Engineer: A lone methionine sits among valines, alanines and a phenylalanine at this site, with charged residues around them. The target is a TetR family transcriptional regulator from Caulobacteraceae.

Target sequence: MKSPALRVPKSRSPRKPKGQGAERREEILDAAQGLFAQKGVHAVSTRQIAEIAGISQPALYAYFATKDDIAAELCVRAFAILAERMAAARVGYTPTPENFERCLRVYIDFGLDHPDAYRVAFMLEKSVDGSFLEKTGGRPMIAGKEVFAVFVEMVGELHARGLMAGDDVMAATQSLWAGLHGLVSLLIARPEFPWIDREPLIATHVAMLRRGALK

Starting binder, a 93-residue miniprotein: DEDEDEDEEEDKKAKKLAKIAEKLLKGLEKLDLEEIAKNPKRIKKVEKIIKKIEALLEGFKDNPAFRRDYRLLYFDLIQYKYELKSAVRRASS

Here is the predicted structure of the unmutated complex.
Amino acid sequence: MKSPALRVPKSRSPRKPKGQGAERREEILDAAQGLFAQKGVHAVSTRQIAEIAGISQPALYAYFATKDDIAAELCVRAFAILAERMAAARVGYTPTPENFERCLRVYIDFGLDHPDAYRVAFMLEKSVDGSFLEKTGGRPMIAGKEVFAVFVEMVGELHARGLMAGDDVMAATQSLWAGLHGLVSLLIARPEFPWIDREPLIATHVAMLRRGALK
Amino acid sequence: DEDEDEDEEEDKKAKKLAKIAEKLLKGLEKLDLEEIAKNPKRIKKVEKIIKKIEALLEGFKDNPAFRRDYRLLYFDLIQYKYELKSAVRRASS
């Protein structure tokens, strides 16, 4: 399979790397994201994606060889958005309980601001036989590890400063992620549940995570 | 341009430190952790190498060009430290 980047027209001077192919590629991804989030990955065909994107199925094939490649790129894109938000939040960052809470909020805000991306990357099953990562060269796992490593570093910084309640950085980070994911996934998947107001709910949840993780 | 020469030298140093840290960590990952966990002298040897990796990571953690390398190696090291602690716990029960 050829990478779409290998077919991008020569960039314009001075080094403007985005060609017309990149714009079309994003339109395909946006169409696929909406369909996957609505129907699940298995129920969507590349024909349906092409129709929403306003192109022929053969034209879509020139950008993505398989539905799994599209799903993988959507995962990578979602992880990149989260990574960018975390990077922005860490400009001038010092490891304090308040900044820790703010970073937990960044995760929650990302999922609620991008619910379709979150659903595709973190909630929907991509393959029932476990072959998705093999078929996609492990790209979603690599991108996901890169984002998760930001949180491991954050917890490690607090641990190094004696601010953590426990000694196990990896256990604390995974537990924090489970708590963050639990709230975000429930809010996305169960909008009909009689939730309290969003801001008090998030504030309470983040405060509980802080109290459990920090001294 | 003078700033570029200093940045290139700093990047060359960071690249070398990252390569050494990665090589040491991969060497640790090849070891039979269950067997190491049974021997206090071997545990101390592994902990000494971990400290060396930590010092190498510290040497380039603030280099913007190697921020990703640092973060991923730090993650792998923390994962390895967890695995070692877990193996030691199992060996003592």
């Amino acid at each position: 399979m050829k990478s779409p980047a290998l077919r991008v027209p020569k960039s314009r001077s001075p080094r403007k790397p985005k060609g017309q192919g990149a714009e079309r590629r994003e339109e395909i991804l946006d169409a696929a994201q909406g369909l996957f989030a609505q129907k699940g990955v298995h129920a969507v065909s590349t024909r349906q994606i092409a129709e929403i994107a306003g192109i022929s199925q053969p034209a879509l094939y020139a950008y993505f060889a398989t539905k799994d490649d599209i799903a993988a790129e959507l995962c990578v894109r979602a992880f990149a958005i989260l990574a960018e938000r975390m990077a922005a939040a860490r400009v001038g960052y010092t490891p304090t309980p308040e900044n820790f809470e703010r970073c937990l909020r960044v995760y929650i805000d990302f999922g609620l601001d991008h619910p379709d991306a979150y659903r595709v990357a973190f909630m929907l099953e991509k393959s029932v036989d476990g072959s998705f990562l093999e078929k996609t060269g492990g790209r979603p796992m690599i991108a996901g590890k890169e984002v998760f490593a930001v949180f491991v570093e954050m917890v490690g910084e607090l641990h190094a400063r004696g601010l953590m309640a426990g000694d196990d950085v990896m256990a604390a980070t995974q537990s924090l992620w489970a708590g963050l994911h639990g709230l975000v996934s429930l809010l996305i998947a169960r909008p009909e549940f009689p939730w309290i107001d969003r801001e008090p709910l998030i504030a309470t949840h983040v405060a509980m995570l802080r109290r459990g993780a920090l001294k | 341009d003078e700033d570029e020469d200093e940045d290139e030298e700093e990047d060359k140093k960071a690249k070398k430190l990252a390569k050494i840290a990665e090589k040491l960590l991969k060497g640790l990952e090849k070891l039979d952790l269950e067997e190491i966990a049974k021997n206090p002298k071997r545990i101390k040897k592994v902990e000494k190498i971990i400290k060396k990796i930590e010092a190498l990571l510290e040497g380039f953690k603030d280099n913007p060009a190697f921020r990703r390398d640092y973060r991923l190696l730090y993650f792998d090291l923390i994962q390895y430290k967890y695995e070692l602690k877990s193996a030691v716990r199992r060996a003592s029960s």

Analyst: That methionine is the target's M170, and the binder meets the mostly helical site with its fourth helix. Every structure and outcome here is a computed prediction, with no laboratory measurement behind it. Each round is compared with the baseline, the best design so far.

Engineer: Take D1N. The binder's D1 is in a loop and has no lasting contact with the target. Is the variant predicted to bind worse?

Analyst: No, they're comparable, and the baseline stays. N1 makes no lasting contact either, so the lost charge probably matters little.

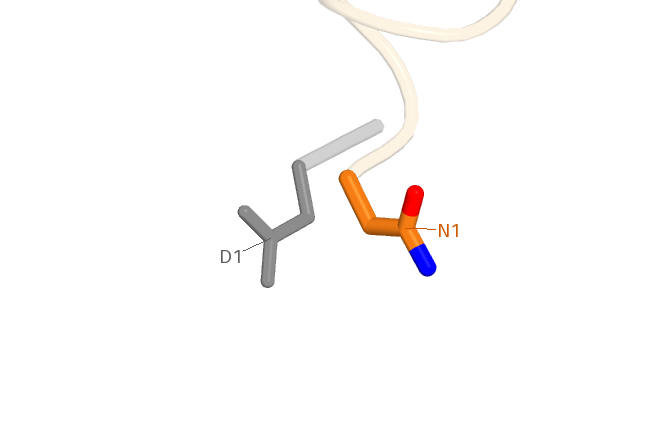
D1N with the old binder laid onto the new pose, old side chain gray and new one orange; target residues, blue in these close-ups, are too distant to appear. In every panel, a dashed line is a polar contact in that particular model; a bond that most other predictions lack is treated as absent in the text.

Engineer: Now R68W/K85N. The binder's R68 forms a salt bridge with the target's E146, and its K85 grazes the target's D167. Claim: the variant is a better predicted binder. Agree or disagree?

Analyst: Disagree; it's predicted to bind far worse, with no reliable placement on the target. Both replacements remove positive charge near acidic residues, and tryptophan adds bulk, but the blame can't be divided between them.

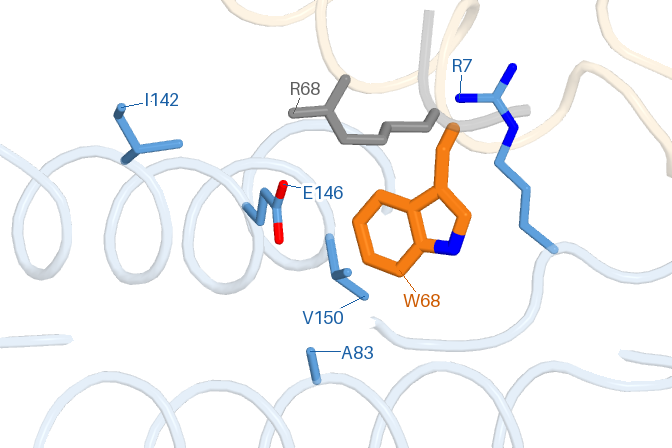
R68W with target residues including I142, E146 and V150.

Engineer: The binder's F75 rests against the target's K145, F148, A149, V152 and M170. Any predicted binding penalty from F75K?

Analyst: Yes, a large one, and the binder's position becomes uncertain. Lysine would put a charge into a mostly nonpolar patch, next to the target's positive K145. Shielding that charge from water is probably costly.

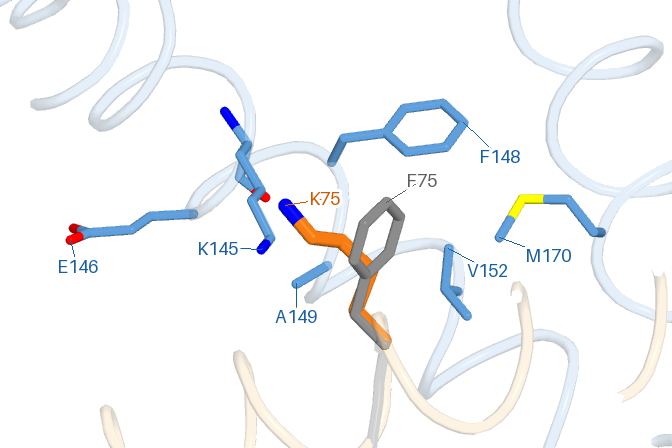
F75K, laid onto the earlier design's pose, with the target's K145, F148, A149, V152 and M170.

Engineer: The binder's Y74 lies along the target's V152, E153 and G156. Is Y74K expected to bind worse than the baseline?

Analyst: Yes, far worse, and no dependable arrangement emerges. Lysine could in principle pair with E153, but this stretch seems to favor a broad ring that covers the valine and the flat surface at the glycine.

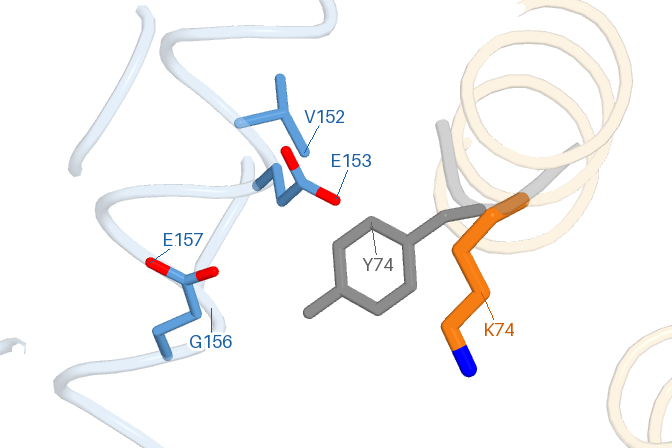
Y74K with the target's V152, E153, G156 and E157.

Engineer: The binder's I78 touches the target's V152, V169 and M170. Claim: I78Y improves predicted binding. Agree?

Analyst: Agree, it's predicted to bind better, and it becomes the baseline. Y78 keeps V152 and V169 but leaves M170. Around the target's E153, the binder's R67 and R71 lose their salt bridges, its loop residue K61 gains one, and its Y70 gains a hydrogen bond. R71 now leans on the target's E146, and R67 is no longer near the like charge of the target's R90. The gain may come from this resettling as much as from the ring itself.

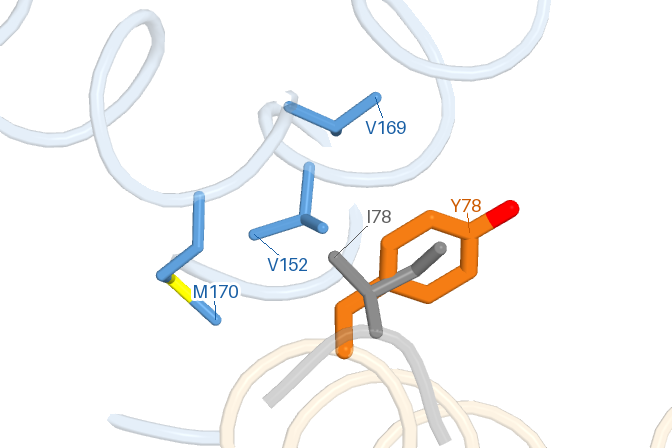
I78Y with the target's V152, V169 and M170.

Engineer: Next is E54L/E58R, in the binder's third helix, where neither glutamate keeps contact with the target. Any predicted penalty?

Analyst: None; it's a bonus, and both replacements join the baseline. Neither new residue holds a target contact, so the contacts don't explain it. A less negative binder might suit this acidic site, but that is conjecture, and neither replacement can be credited alone.

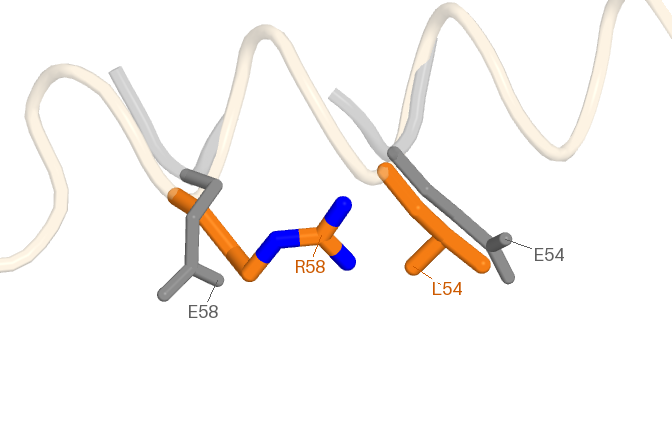
E54L/E58R, with no target residue near enough to draw.

Engineer: The binder's Y70 lies against the target's E153 and hydrogen bonds to it. Is Y70K predicted to be worse?

Analyst: Yes, far worse, even though K70 forms a salt bridge with E153. The binder's F75 picks up the target's A149, and its Y78 picks up G156. But K61 loses its bridge to E153, and R71 loses both its packing and its bridge with E146. The tyrosine may support a geometry that those neighbors need.

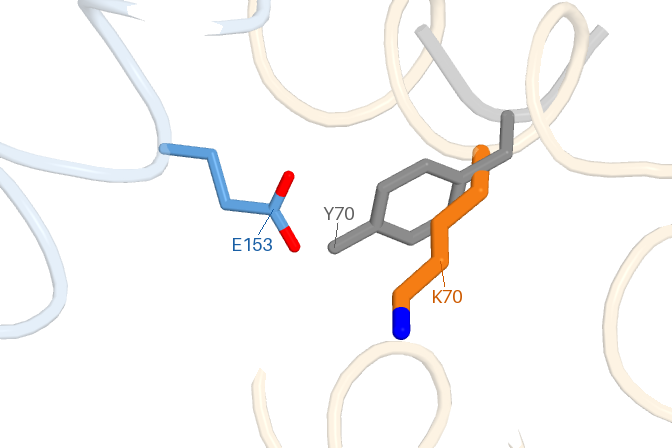
Y70K with the target's E153.

Engineer: In this baseline, the binder's K85 hydrogen bonds to the backbone of the target's D167 and forms a salt bridge with D168. Claim: K85E is a better predicted binder. Agree or disagree?

Analyst: Disagree; it's predicted to bind worse. E85 puts a negative charge near D168, and the binder's Q79 slips off the target's M170. Trading attraction for repulsion beside this acidic loop is the likely cause.

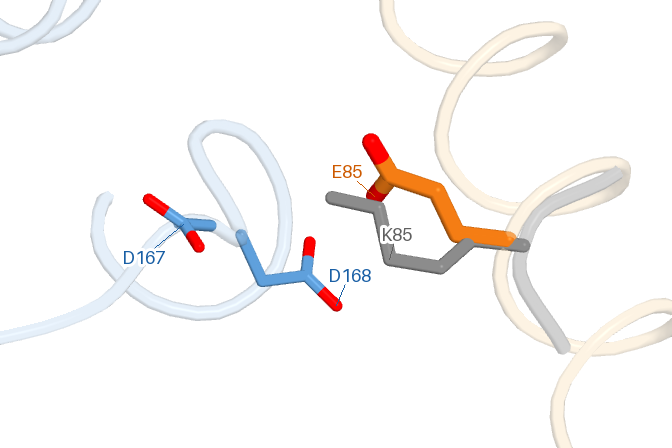
K85E with the target's D167 and D168.

Engineer: The binder's L72 nestles against the target's I142, K145 and E146. Does L72P carry a predicted penalty?

Analyst: Yes, a heavy one, and the complex can't be modelled with confidence. Proline lacks leucine's reach and can't donate a backbone hydrogen bond, so it may both give up nonpolar contact and distort the binding helix.

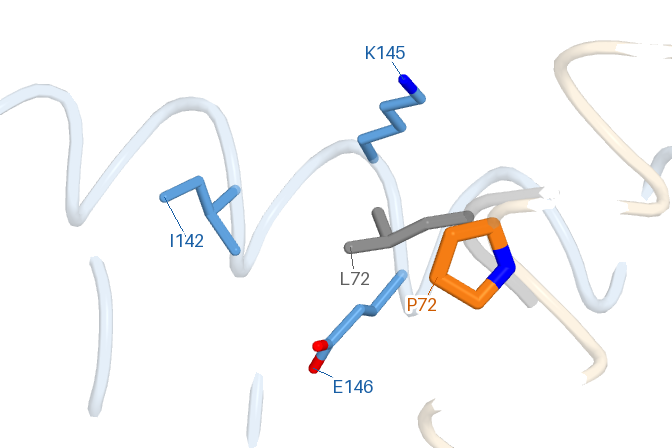
L72P with the target's I142, K145 and E146.

Engineer: Consider Y78W/Q79T. The binder's Y78 covers the target's V152 and V169, and its Q79 touches M170. Is the variant expected to bind worse?

Analyst: Yes, much worse, with no trustworthy placement. Tryptophan may be too large, while threonine is shorter than glutamine and less suited to a helix. Either or both could be responsible.

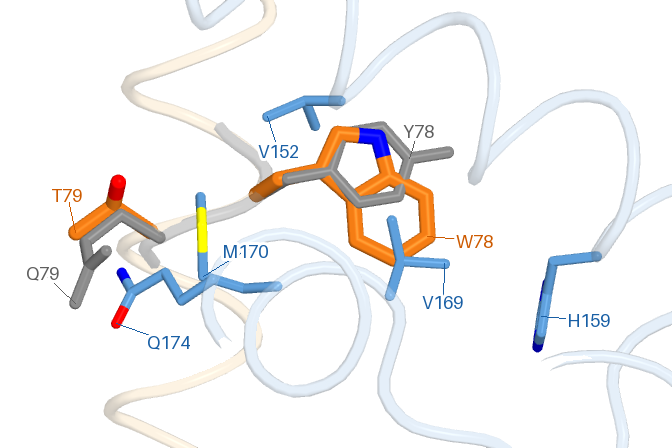
Y78W/Q79T with the target's V152, H159, V169, M170 and Q174.

Engineer: The binder's F75 currently contacts the target's K145, F148 and M170. Claim: F75L binds better in the prediction. Agree?

Analyst: Disagree; it's predicted to bind worse. L75 keeps K145 and F148 and adds A149, but misses M170. The binder's L72 also loses I142, its D76 loses a salt bridge with K145, and its Q79 loses M170. Leucine keeps the nonpolar character, which may be why it costs less than lysine did, but seems too small to span the patch.

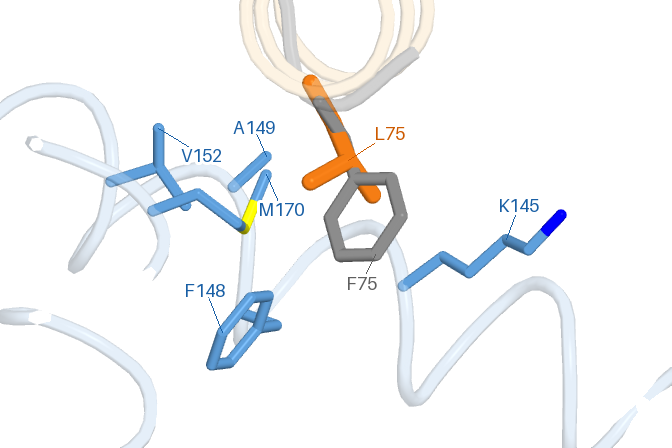
F75L with the target's K145, F148, A149, V152 and M170.

Engineer: The binder's R68 both lies against the target's E146 and forms a salt bridge with it. Any predicted penalty from R68K?

Analyst: None, and no bonus either, so the baseline keeps arginine. K68 still touches E146 but has no salt bridge. That bridge appears dispensable, at least when a long, positive side chain remains.

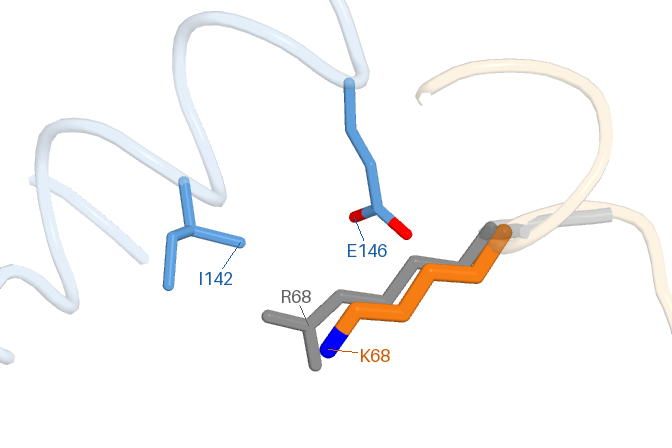
R68K with the target's I142 and E146.

Engineer: The binder's Y82 sits against the target's D168 and A171. Is Y82H predicted to bind worse?

Analyst: No, it's predicted to bind better, and H82 enters the baseline. It gives up A171 but stays against D168 and adds a hydrogen bond to it. The binder's K85 loses its bridge to D168 and settles against D167. A smaller polar ring probably places a hydrogen bond donor better for this loop.

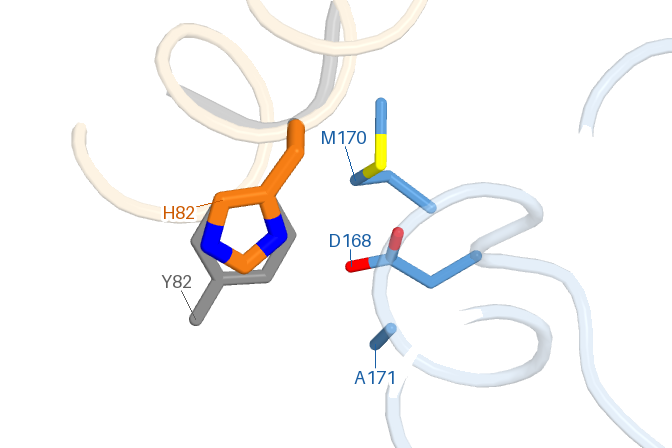
Y82H with the target's D168, M170 and A171.

Engineer: Now R68L/F75W. The binder's R68 touches and pairs with the target's E146, while its F75 contacts K145, F148, A149 and M170. Claim: the variant is a better predicted binder. Agree or disagree?

Analyst: Disagree; it's predicted to bind far worse. L68 still touches E146 but can't form a salt bridge, and the binder's R71 loses its own bridge there. W75 keeps K145, F148 and M170, trading A149 for V152. Lost charge pairing or the larger ring could be responsible, and this round can't separate them.

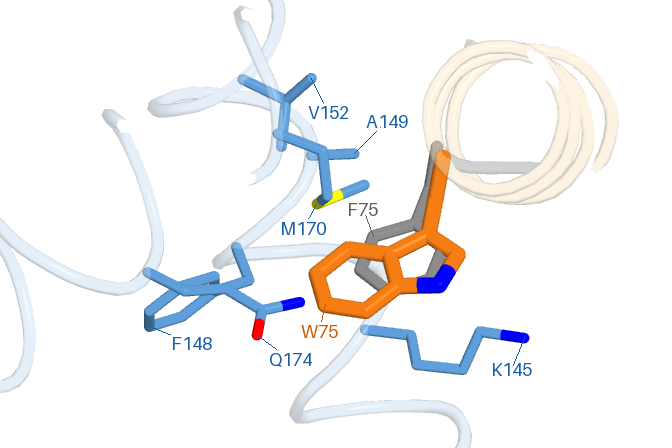
F75W with the target's K145, F148, A149, V152, M170 and Q174.

Engineer: What about Y70K on the baseline that carries H82? The binder's Y70 still lies against the target's E153 and hydrogen bonds to it. Any predicted penalty?

Analyst: Yes, a large one again. This time K70 only brushes E153. The binder's K61 loses its bridges to E153 and E157, and R71 loses its bridge to E146. Whether or not lysine pairs with E153, neighboring bridges go, which supports a positioning role for the tyrosine.

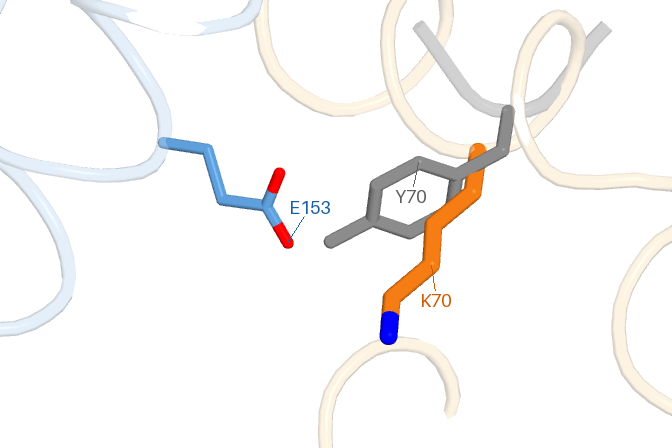
Y70K with the target's E153.

Engineer: The binder's L72 still contacts the target's I142, K145 and E146. Is L72K expected to bind worse?

Analyst: Yes, far worse. K72 holds no lasting target contact, and the binder's R71 loses its bridge to E146. Lysine suits a helix, so backbone distortion is unlikely to explain both this and proline. Their shared problem is probably the loss of leucine's nonpolar fit, perhaps compounded here by repulsion from K145.

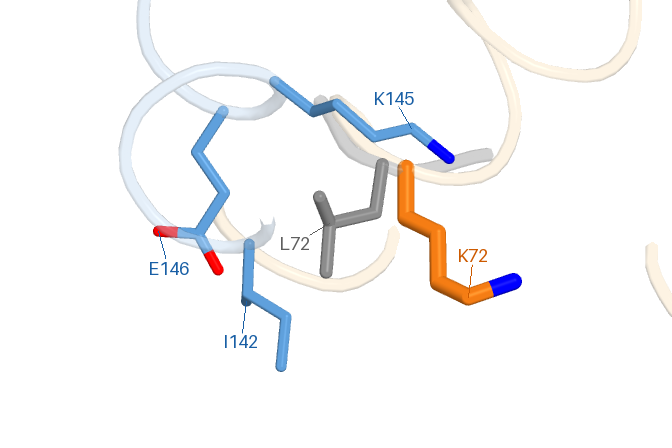
L72K with the target's I142, K145 and E146.

Engineer: Which design is best overall?

Analyst: The one carrying E54L/E58R/I78Y/Y82H. Its interface is modelled with confidence, and it's predicted to bind far better than the starting design.

Its sequence: DEDEDEDEEEDKKAKKLAKIAEKLLKGLEKLDLEEIAKNPKRIKKVEKIIKKILALLRGFKDNPAFRRDYRLLYFDLYQYKHELKSAVRRASS

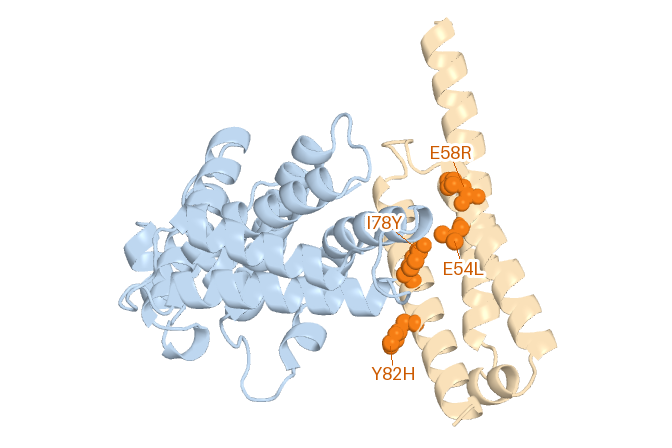
The final complex, target pale blue and binder pale orange, with side chains that differ from the start as orange spheres.

Engineer: So what does this target want from a binder?

Analyst: The predictions favor a nonpolar and aromatic face on the binder's fourth helix. That means leucine at 72 against the target's I142, phenylalanine at 75 between its K145, F148 and M170, and tyrosines at 74 and 78 over its V152, E153 and V169.

Around that core, they favor polar partners for the target's charges. The binder's Y70 and K61 engage E153, R71 pairs with E146, and D76 pairs with K145. Arginine or lysine serves at 68, while H82 and K85 suit the target's D167 and D168 loop. The binder's L54 and R58 are favored as a pair, without an explanatory contact.

They disfavor lysine at binder positions 70, 72, 74 and 75, proline at 72, leucine at 75 and glutamate at 85. Tryptophan at 68, 75 or 78 appears only in losing pairs, so it is suspect, though its own effect is unknown. Even beside the target's glutamates, the predictions favor keeping a well-fitted ring or leucine over adding a positive charge.